The target is precorrin-2 dehydrogenase from Bacillaceae.

Target sequence: MTEMVPLVFSLQNKKIVIIGGGKIAFRKAKAFLKSGASITIISPHICDELKQLPTITWIKKYFEKDDLTNAHIVIAATNDKKINNFVKDCTTDFQWFNDVSNQNNSDFHTPAVVRRGDLIISVSTSGKSPVLSKKIKKELETYFDDHYSEIVNDYASERKKTVVE

Starting binder sequence: STKPEREFDKLHEKAMREIKELYDLFMKNGFKEAGEEFMNDFQILMNDEGSDLEEDFNSLMADPQKKFKELLQ

Here is the predicted structure of the unmutated complex.
Amino acid sequence: MTEMVPLVFSLQNKKIVIIGGGKIAFRKAKAFLKSGASITIISPHICDELKQLPTITWIKKYFEKDDLTNAHIVIAATNDKKINNFVKDCTTDFQWFNDVSNQNNSDFHTPAVVRRGDLIISVSTSGKSPVLSKKIKKELETYFDDHYSEIVNDYASERKKTVVE
Amino acid sequence: STKPEREFDKLHEKAMREIKELYDLFMKNGFKEAGEEFMNDFQILMNDEGSDLEEDFNSLMADPQKKFKELLQ
């Protein structure tokens, strides 16, 4: 039995490869869009939502092992479990892998997130109850409203004044 | 229970009903592959802690409803 470990990553200059071109792939690409990572989609077709994302790279082909070269993060985002399993088989030990169709076959999960400017609150039940995680997120969104982006800025300003003054 | 909890429970219950109804329509009309694909996509959505129940559910329903109408023609 291993515990899941929450981390806050900087993905600046990291390489993310997403296998799949549907709405699942779109959701995953969107989640990393502002991270500073390069995002490459490998799929013969992509949905309209993916076509409209401003900074992704689409490679129009079927997946092959060499598509994972130099990737730091690999996301199998097809609705076909056999394809997703094959993607995992092609990953190395140094690549962090997520299978959207089988979270137990994944090195990491993306949690439920409340974001208020620079404030990040994430909720995970370690995959046990995604519904509970979403429900807790809803409570947190109510309690930590949009005012909290300014609260973070105010606290950052106070720290700066204390050090400089 | 709190108001956000009650609102979430209502949204979740509504989503489950609408998914079941659309799936049943696919199956009743002989569109088995489309219905199974739809249900698989819904299961992936619900098993993802990072998905948003309201936003991602609405996006999920749009294409299958259009697809169902196209298959009837």

Every structure here is a prediction, and every statement about binding is inferred from those structures rather than measured.

## Candidate 1: S51A

Binder S51, in the loop between the second and third helices, hydrogen-bonds to target K134. With alanine there, the candidate ranks level with the starting design, which remains the reference, the best design so far. A51 rests against target R27, and binder E37 gains a hydrogen bond to target N79. The serine hydroxyl appears dispensable.

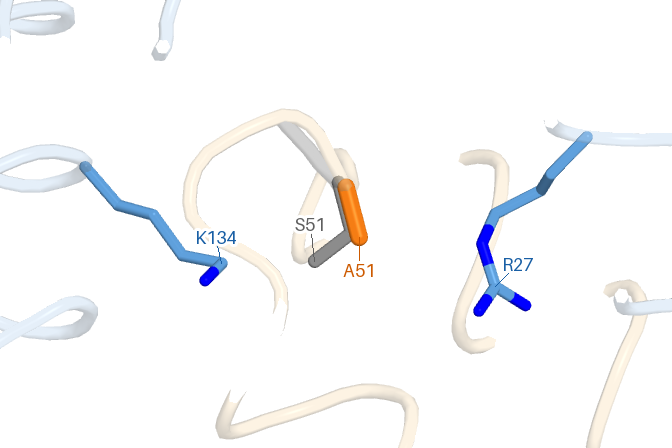
S51A beside target R27 and K134, with the old side chain gray, the new one orange and target residues blue. Each close-up shows one of several predicted models, with close polar atoms joined by dashes; the text counts only contacts that most of the models share.

## Candidate 2: P4A

P4, in the binder's first helix, lies against target K138, E139 and T142. Predicted affinity is essentially unchanged with alanine, and the reference stays. A4 still reaches K138 and E139 but not T142, and binder T2 loses its hydrogen bond to E139. Those lost contacts seem to contribute little.

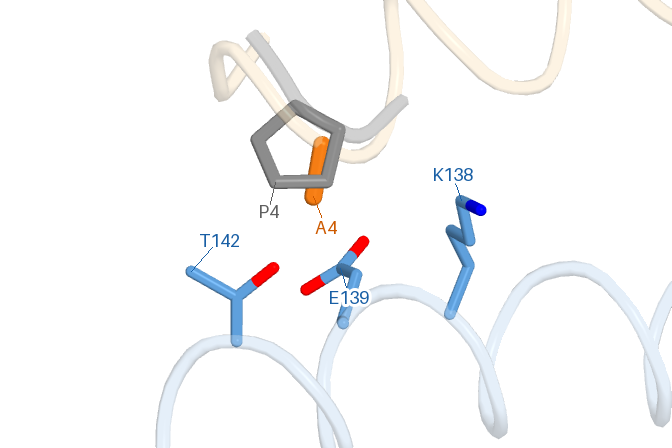
P4A with target K138, E139 and T142.

## Candidate 3: E5G

Binder E5, also in the first helix, touches target K135 and E139, placing its negative charge near that of E139. Predicted affinity increases with glycine, and this candidate becomes the reference.

G5 only grazes the two target residues, while binder D9, already salt-bridged to K135, now also packs against it. Relief of repulsion between the glutamates is the likely benefit, apparently enough to outweigh glycine's usual cost to a helix.

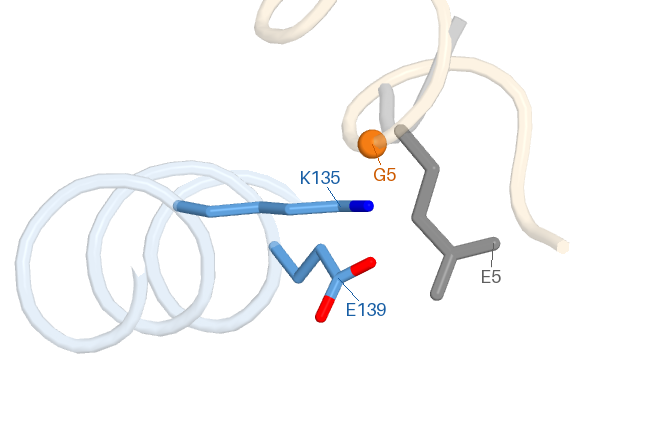
E5G with target K135 and E139.

## Candidate 4: S51A

In the new reference, binder S51 touches target R27 as well as hydrogen-bonding to K134. Alanine again ranks about the same and is not kept. A51 retains only the R27 contact. Elsewhere, binder E54 gains a salt bridge to target K138, while binder D9, L45 and E49 each give up some contact. The hydroxyl looks optional in both backgrounds.

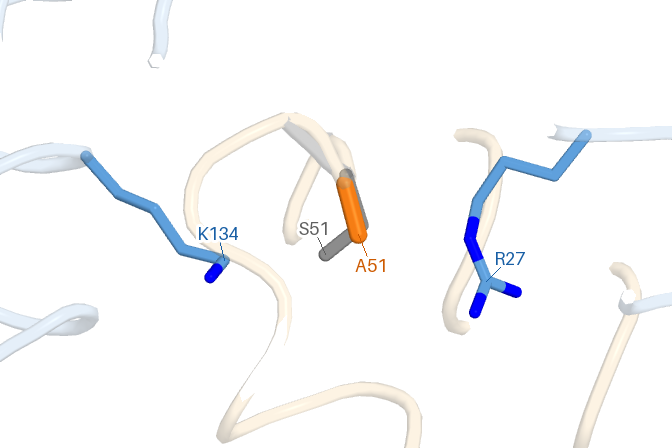
S51A with target R27 and K134.

## Candidate 5: E49R

E49, in the same binder loop, nestles among target P111, S124, P130 and S133. It hydrogen-bonds to the side chains of S124, T125 and S133 and to the backbone of T125, and its own backbone bonds to that of A112. The arginine variant is a far poorer predicted binder and is dropped.

R49 touches target H109, P111, A112 and P130 and hydrogen-bonds to Q103, but the original bonds are gone. Its binder neighbors suffer too: D48 loses a salt bridge to target R27, and G50 a backbone bond to target T110. A carboxylate accepts hydrogen bonds from hydroxyls, a role that a long, positively charged donor probably cannot fill.

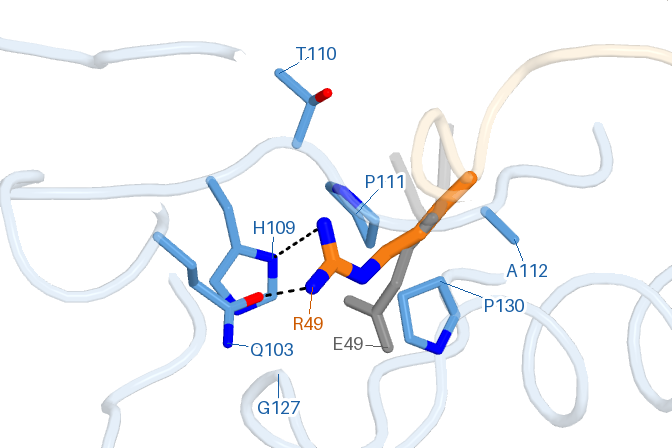
E49R with target Q103, H109, T110, P111, A112, G127 and P130.

## Candidate 6: E49T

Threonine now replaces the binder glutamate that bonds to target S124, T125 and S133. The candidate underperforms in silico, so E49 stays. T49 touches target P111, A112 and P130 without making those hydrogen bonds, and the salt bridge from binder D48 to target R27 again disappears. Threonine is polar, but probably too short to reach the glutamate's partners.

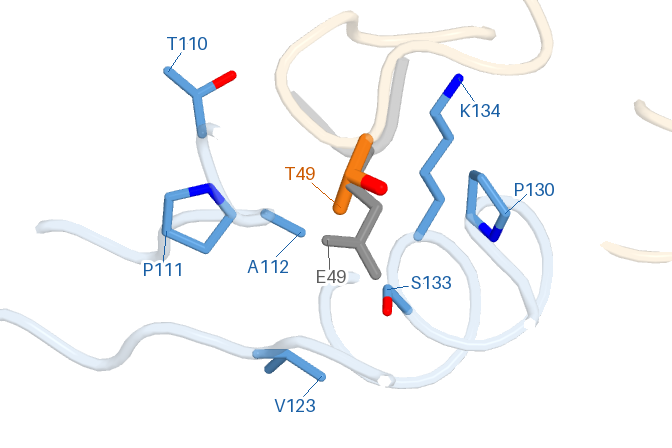
E49T with target T110, P111, A112, V123, P130, S133 and K134.

## Candidate 7: E49Y

Here tyrosine takes the place of binder E49, next to target P111 and the S124, T125 and S133 hydroxyls. Predicted affinity decreases sharply, and the reference holds.

Y49 lies against target H109, P111, G127 and P130, keeps the backbone bond to A112 and adds a bond to the G127 backbone. It misses all the hydroxyls, however. Both bulky replacements fare worse than threonine, suggesting that a poor fit adds to the cost of losing the carboxylate.

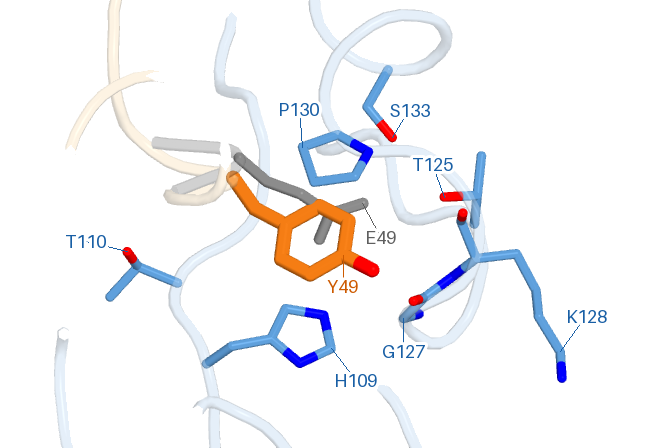
E49Y with target H109, T110, T125, G127, K128, P130 and S133.

## Candidate 8: E7D

E7, in the binder's first helix, has no lasting contact with the target. Shortening it to aspartate leaves the ranking about where it was, and the change is not adopted. D7 also stays clear of the target. Binder D56 loses its salt bridge to target R27, and binder D9 its packing against target K135, at no evident cost.

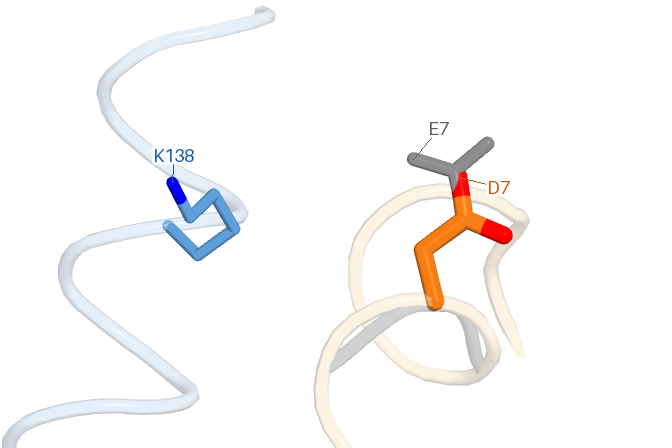
E7D with target K138.

## Candidate 9: P64A

P64 sits in the binder's third helix and makes no steady target contact. The alanine variant outperforms the reference in silico and replaces it, so the design now carries E5G/P64A.

A64 makes no steady contact either. Binder E37 gains a hydrogen bond to target N79, while the binder's E49 and S59 lose backbone bonds to target A112 and K23, and D56 loses its salt bridge to R27. These shifts do not explain the gain. Proline lacks the amide hydrogen that helical bonding uses, so alanine may simply give a better-formed helix.

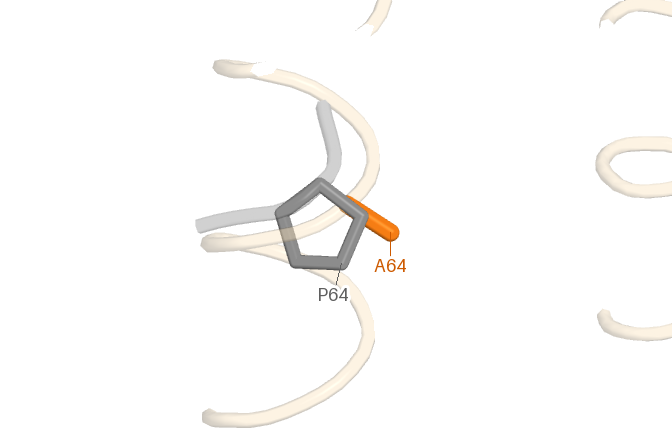
P64A, with no target residue near enough to be drawn.

## Candidate 10: S1Q

S1, at the binder's amino terminus, does not engage the target consistently. Glutamine makes no clear difference to predicted affinity, and serine stays. Q1 merely brushes target K135, and such a light touch from a chain end probably adds little.

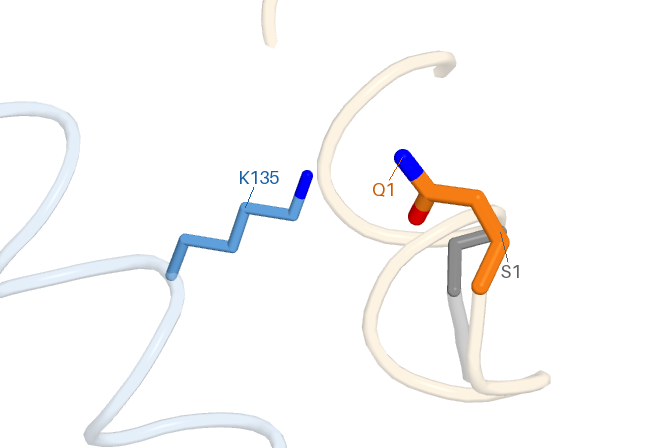
S1Q with target K135.

## Candidate 11: D41N

In the reference, D41 of the binder's second helix hydrogen-bonds to target N79. The asparagine variant ranks alongside the reference without displacing it. N41 makes the bond too, which suggests that this contact needs no negative charge.

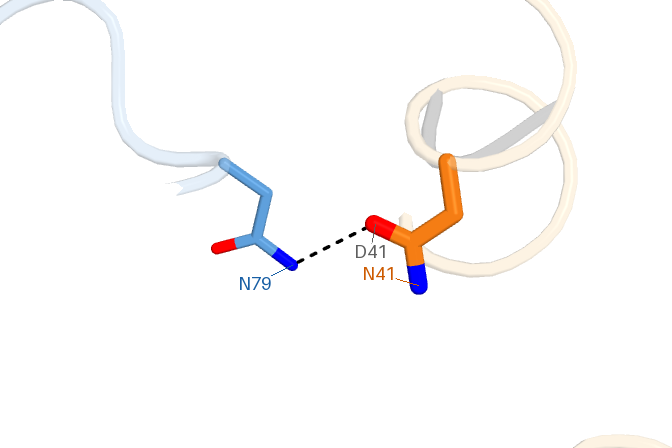
D41N with target N79.

## Candidate 12: E49T

In the current reference, binder E49 has no backbone bond to target A112 but still touches P111 and P130 and bonds to S124, T125 and S133. Threonine again ranks worse and is discarded. T49 contacts only P111 and A112. With no other contacts shifting, this comparison points more directly to the glutamate side chain as the source of the advantage.

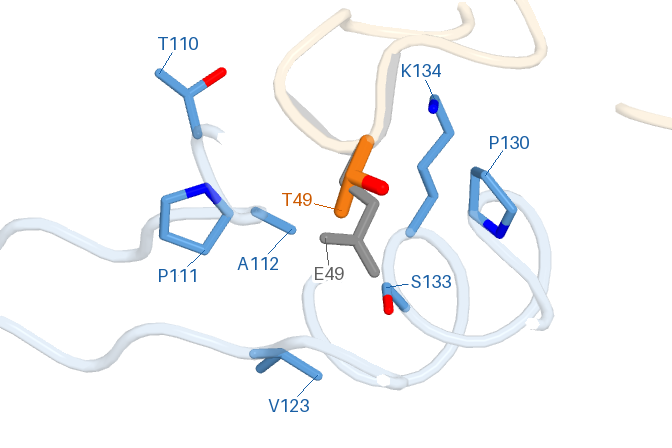
E49T with target T110, P111, A112, V123, P130, S133 and K134.

## Candidate 13: Q65E

Q65, in the binder's third helix, has no regular partner on the target. Glutamate yields a comparable predicted binder, and the reference is retained. E65 finds no partner either, so its charge presumably has little effect on the interface.

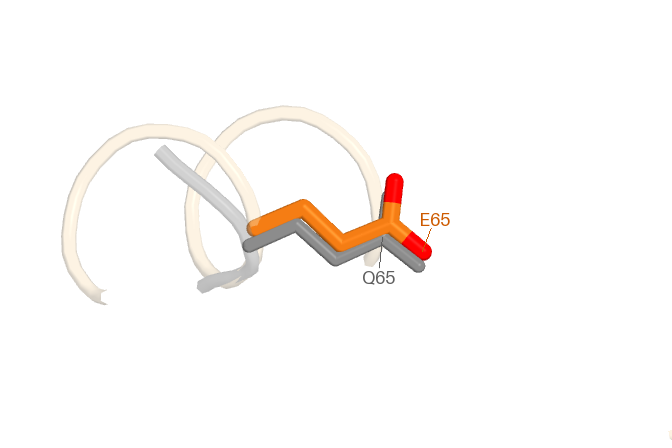
Q65E, with no target residue close enough to be shown.

## Candidate 14: H12Y

H12, in the binder's first helix, leans on target V131. Predicted affinity holds steady with tyrosine, and the change is not carried forward. Y12 meets the same valine and nothing more. Either ring seems able to cover this nonpolar side chain.

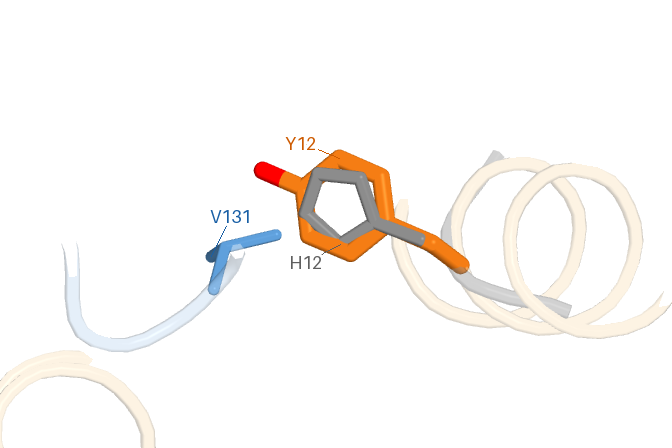
H12Y with target V131.

## Candidate 15: I44N

I44 projects from the binder's second helix into a patch formed by target I24, N79, V100 and S101. Asparagine makes a poorer predicted binder, so isoleucine stays.

N44 has only glancing contact with I24 and S101, and binder E37, N40 and D41 all lose their hydrogen bonds to N79. Within the binder, D63 also comes near the like-charged E49. A smaller, polar side chain probably fills this partly hydrophobic patch badly, loosening the surrounding helix's hold.

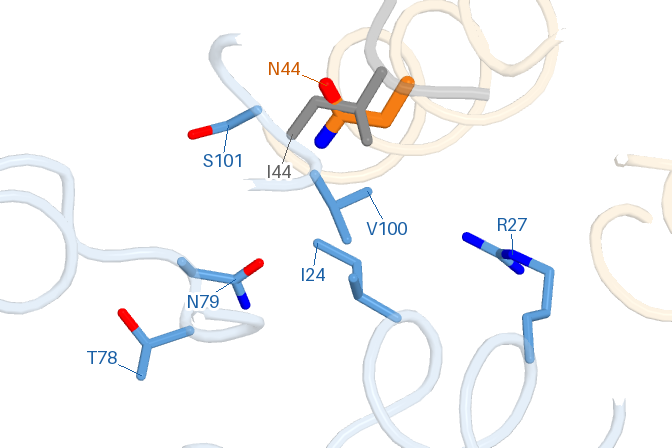
I44N with target I24, R27, T78, N79, V100 and S101.

## Candidate 16: I44L

Leucine now replaces binder I44 against target I24, N79, V100 and S101. The two designs perform similarly in silico, and the reference stands.

L44 keeps all of these contacts except I24, which binder L45 and D48 now touch. Binder E37 and D41 lose their bonds to N79 here too, so those losses alone are unlikely to explain the asparagine result. Hydrophobic bulk seems to matter more than exact branching.

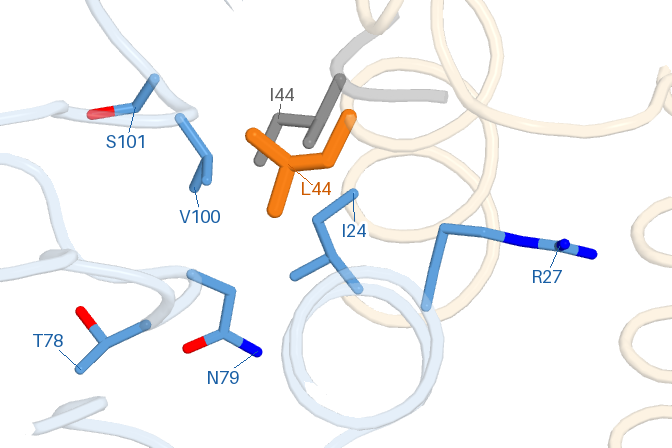
I44L with target I24, R27, T78, N79, V100 and S101.

## Candidate 17: G50H

Binder G50, in the loop beside E49, forms a backbone-to-backbone hydrogen bond with target T110. Histidine ranks neither better nor worse and is not kept. H50 preserves that bond, touches target A31 and T110, and bonds to the P111 backbone. There is evidently room for a side chain, though the added contacts bring no predicted gain.

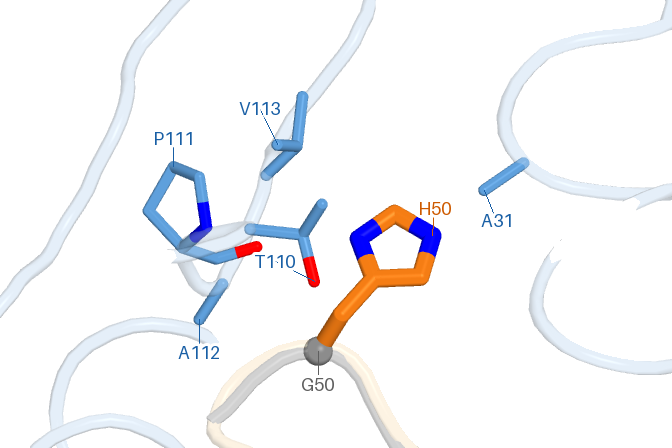
G50H with target A31, T110, P111, A112 and V113.

## Candidate 18: D41T

Threonine replaces binder D41, a hydrogen-bond partner of target N79. Predicted affinity stays about level, leaving the reference in place. T41 touches target I24 instead, and binder E37 also lets go of N79. Binder L45 gains contacts with target I24 and K134, and binder E49 a bond to target H109. The N79 bonds of D41 and E37 again appear replaceable.

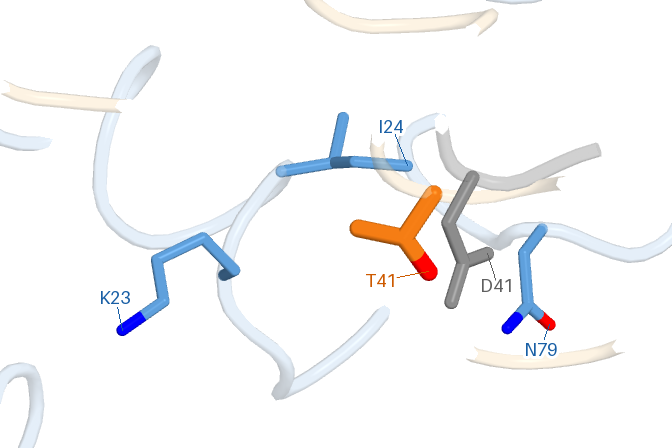
D41T with target K23, I24 and N79.

## Candidate 19: G50Y

Tyrosine goes in at binder G50, whose backbone bonds to that of target T110. The candidate matches the reference in silico and is not adopted. Y50 lies against target R27, A31 and T110 with the backbone bond intact. That bond survives with both ring side chains, which may be why the position is so tolerant.

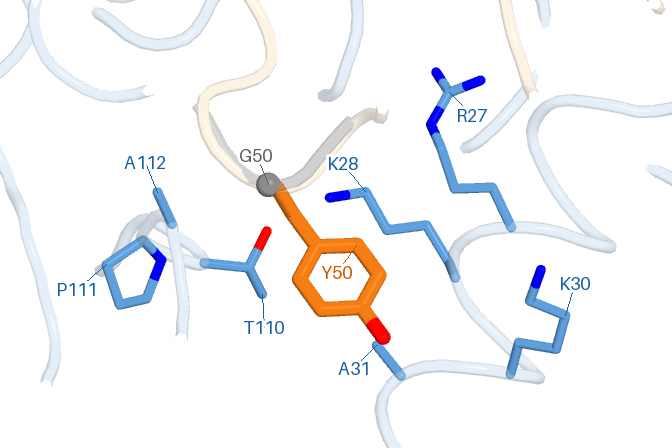
G50Y with target R27, K28, K30, A31, T110, P111 and A112.

## The final design

The best design overall carries E5G/P64A. It is a far better predicted binder than the starting design, and its interface is modelled with confidence.

Final binder sequence: STKPGREFDKLHEKAMREIKELYDLFMKNGFKEAGEEFMNDFQILMNDEGSDLEEDFNSLMADAQKKFKELLQ

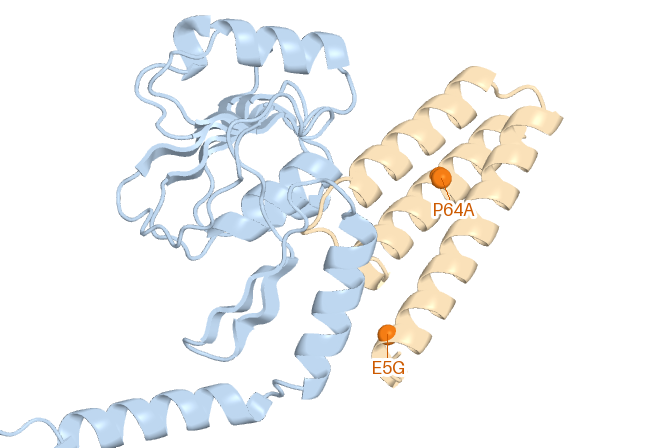
The whole final complex, with the target pale blue, the binder pale orange and the side chains that differ from the start as orange spheres.

## What the predictions favor

The predictions most strongly favor glutamate at binder position 49, where it reaches target S124, T125 and S133. Threonine lowers predicted affinity, and arginine or tyrosine lowers it much more. Position 44 favors a hydrophobic side chain, isoleucine or leucine, against the target patch around V100.

Around these anchors, binder F8 lies against target V131, K134, K135 and K138. Binder acids pair with target bases: D9 with K135, D48 with R27 and K28, E54 with K138, E55 with K30 and D63 with K23. These binder residues are never varied, so their individual worth is untested. Positions 1, 4, 7, 12, 41, 50, 51 and 65 tolerate the changes tried, and extra contacts there do not improve the ranking.

The predictions favor glycine at binder position 5 and alanine at 64. They argue against an acid facing target E139, proline at 64 in the third helix, a small polar residue at 44, and giving up the glutamate at 49.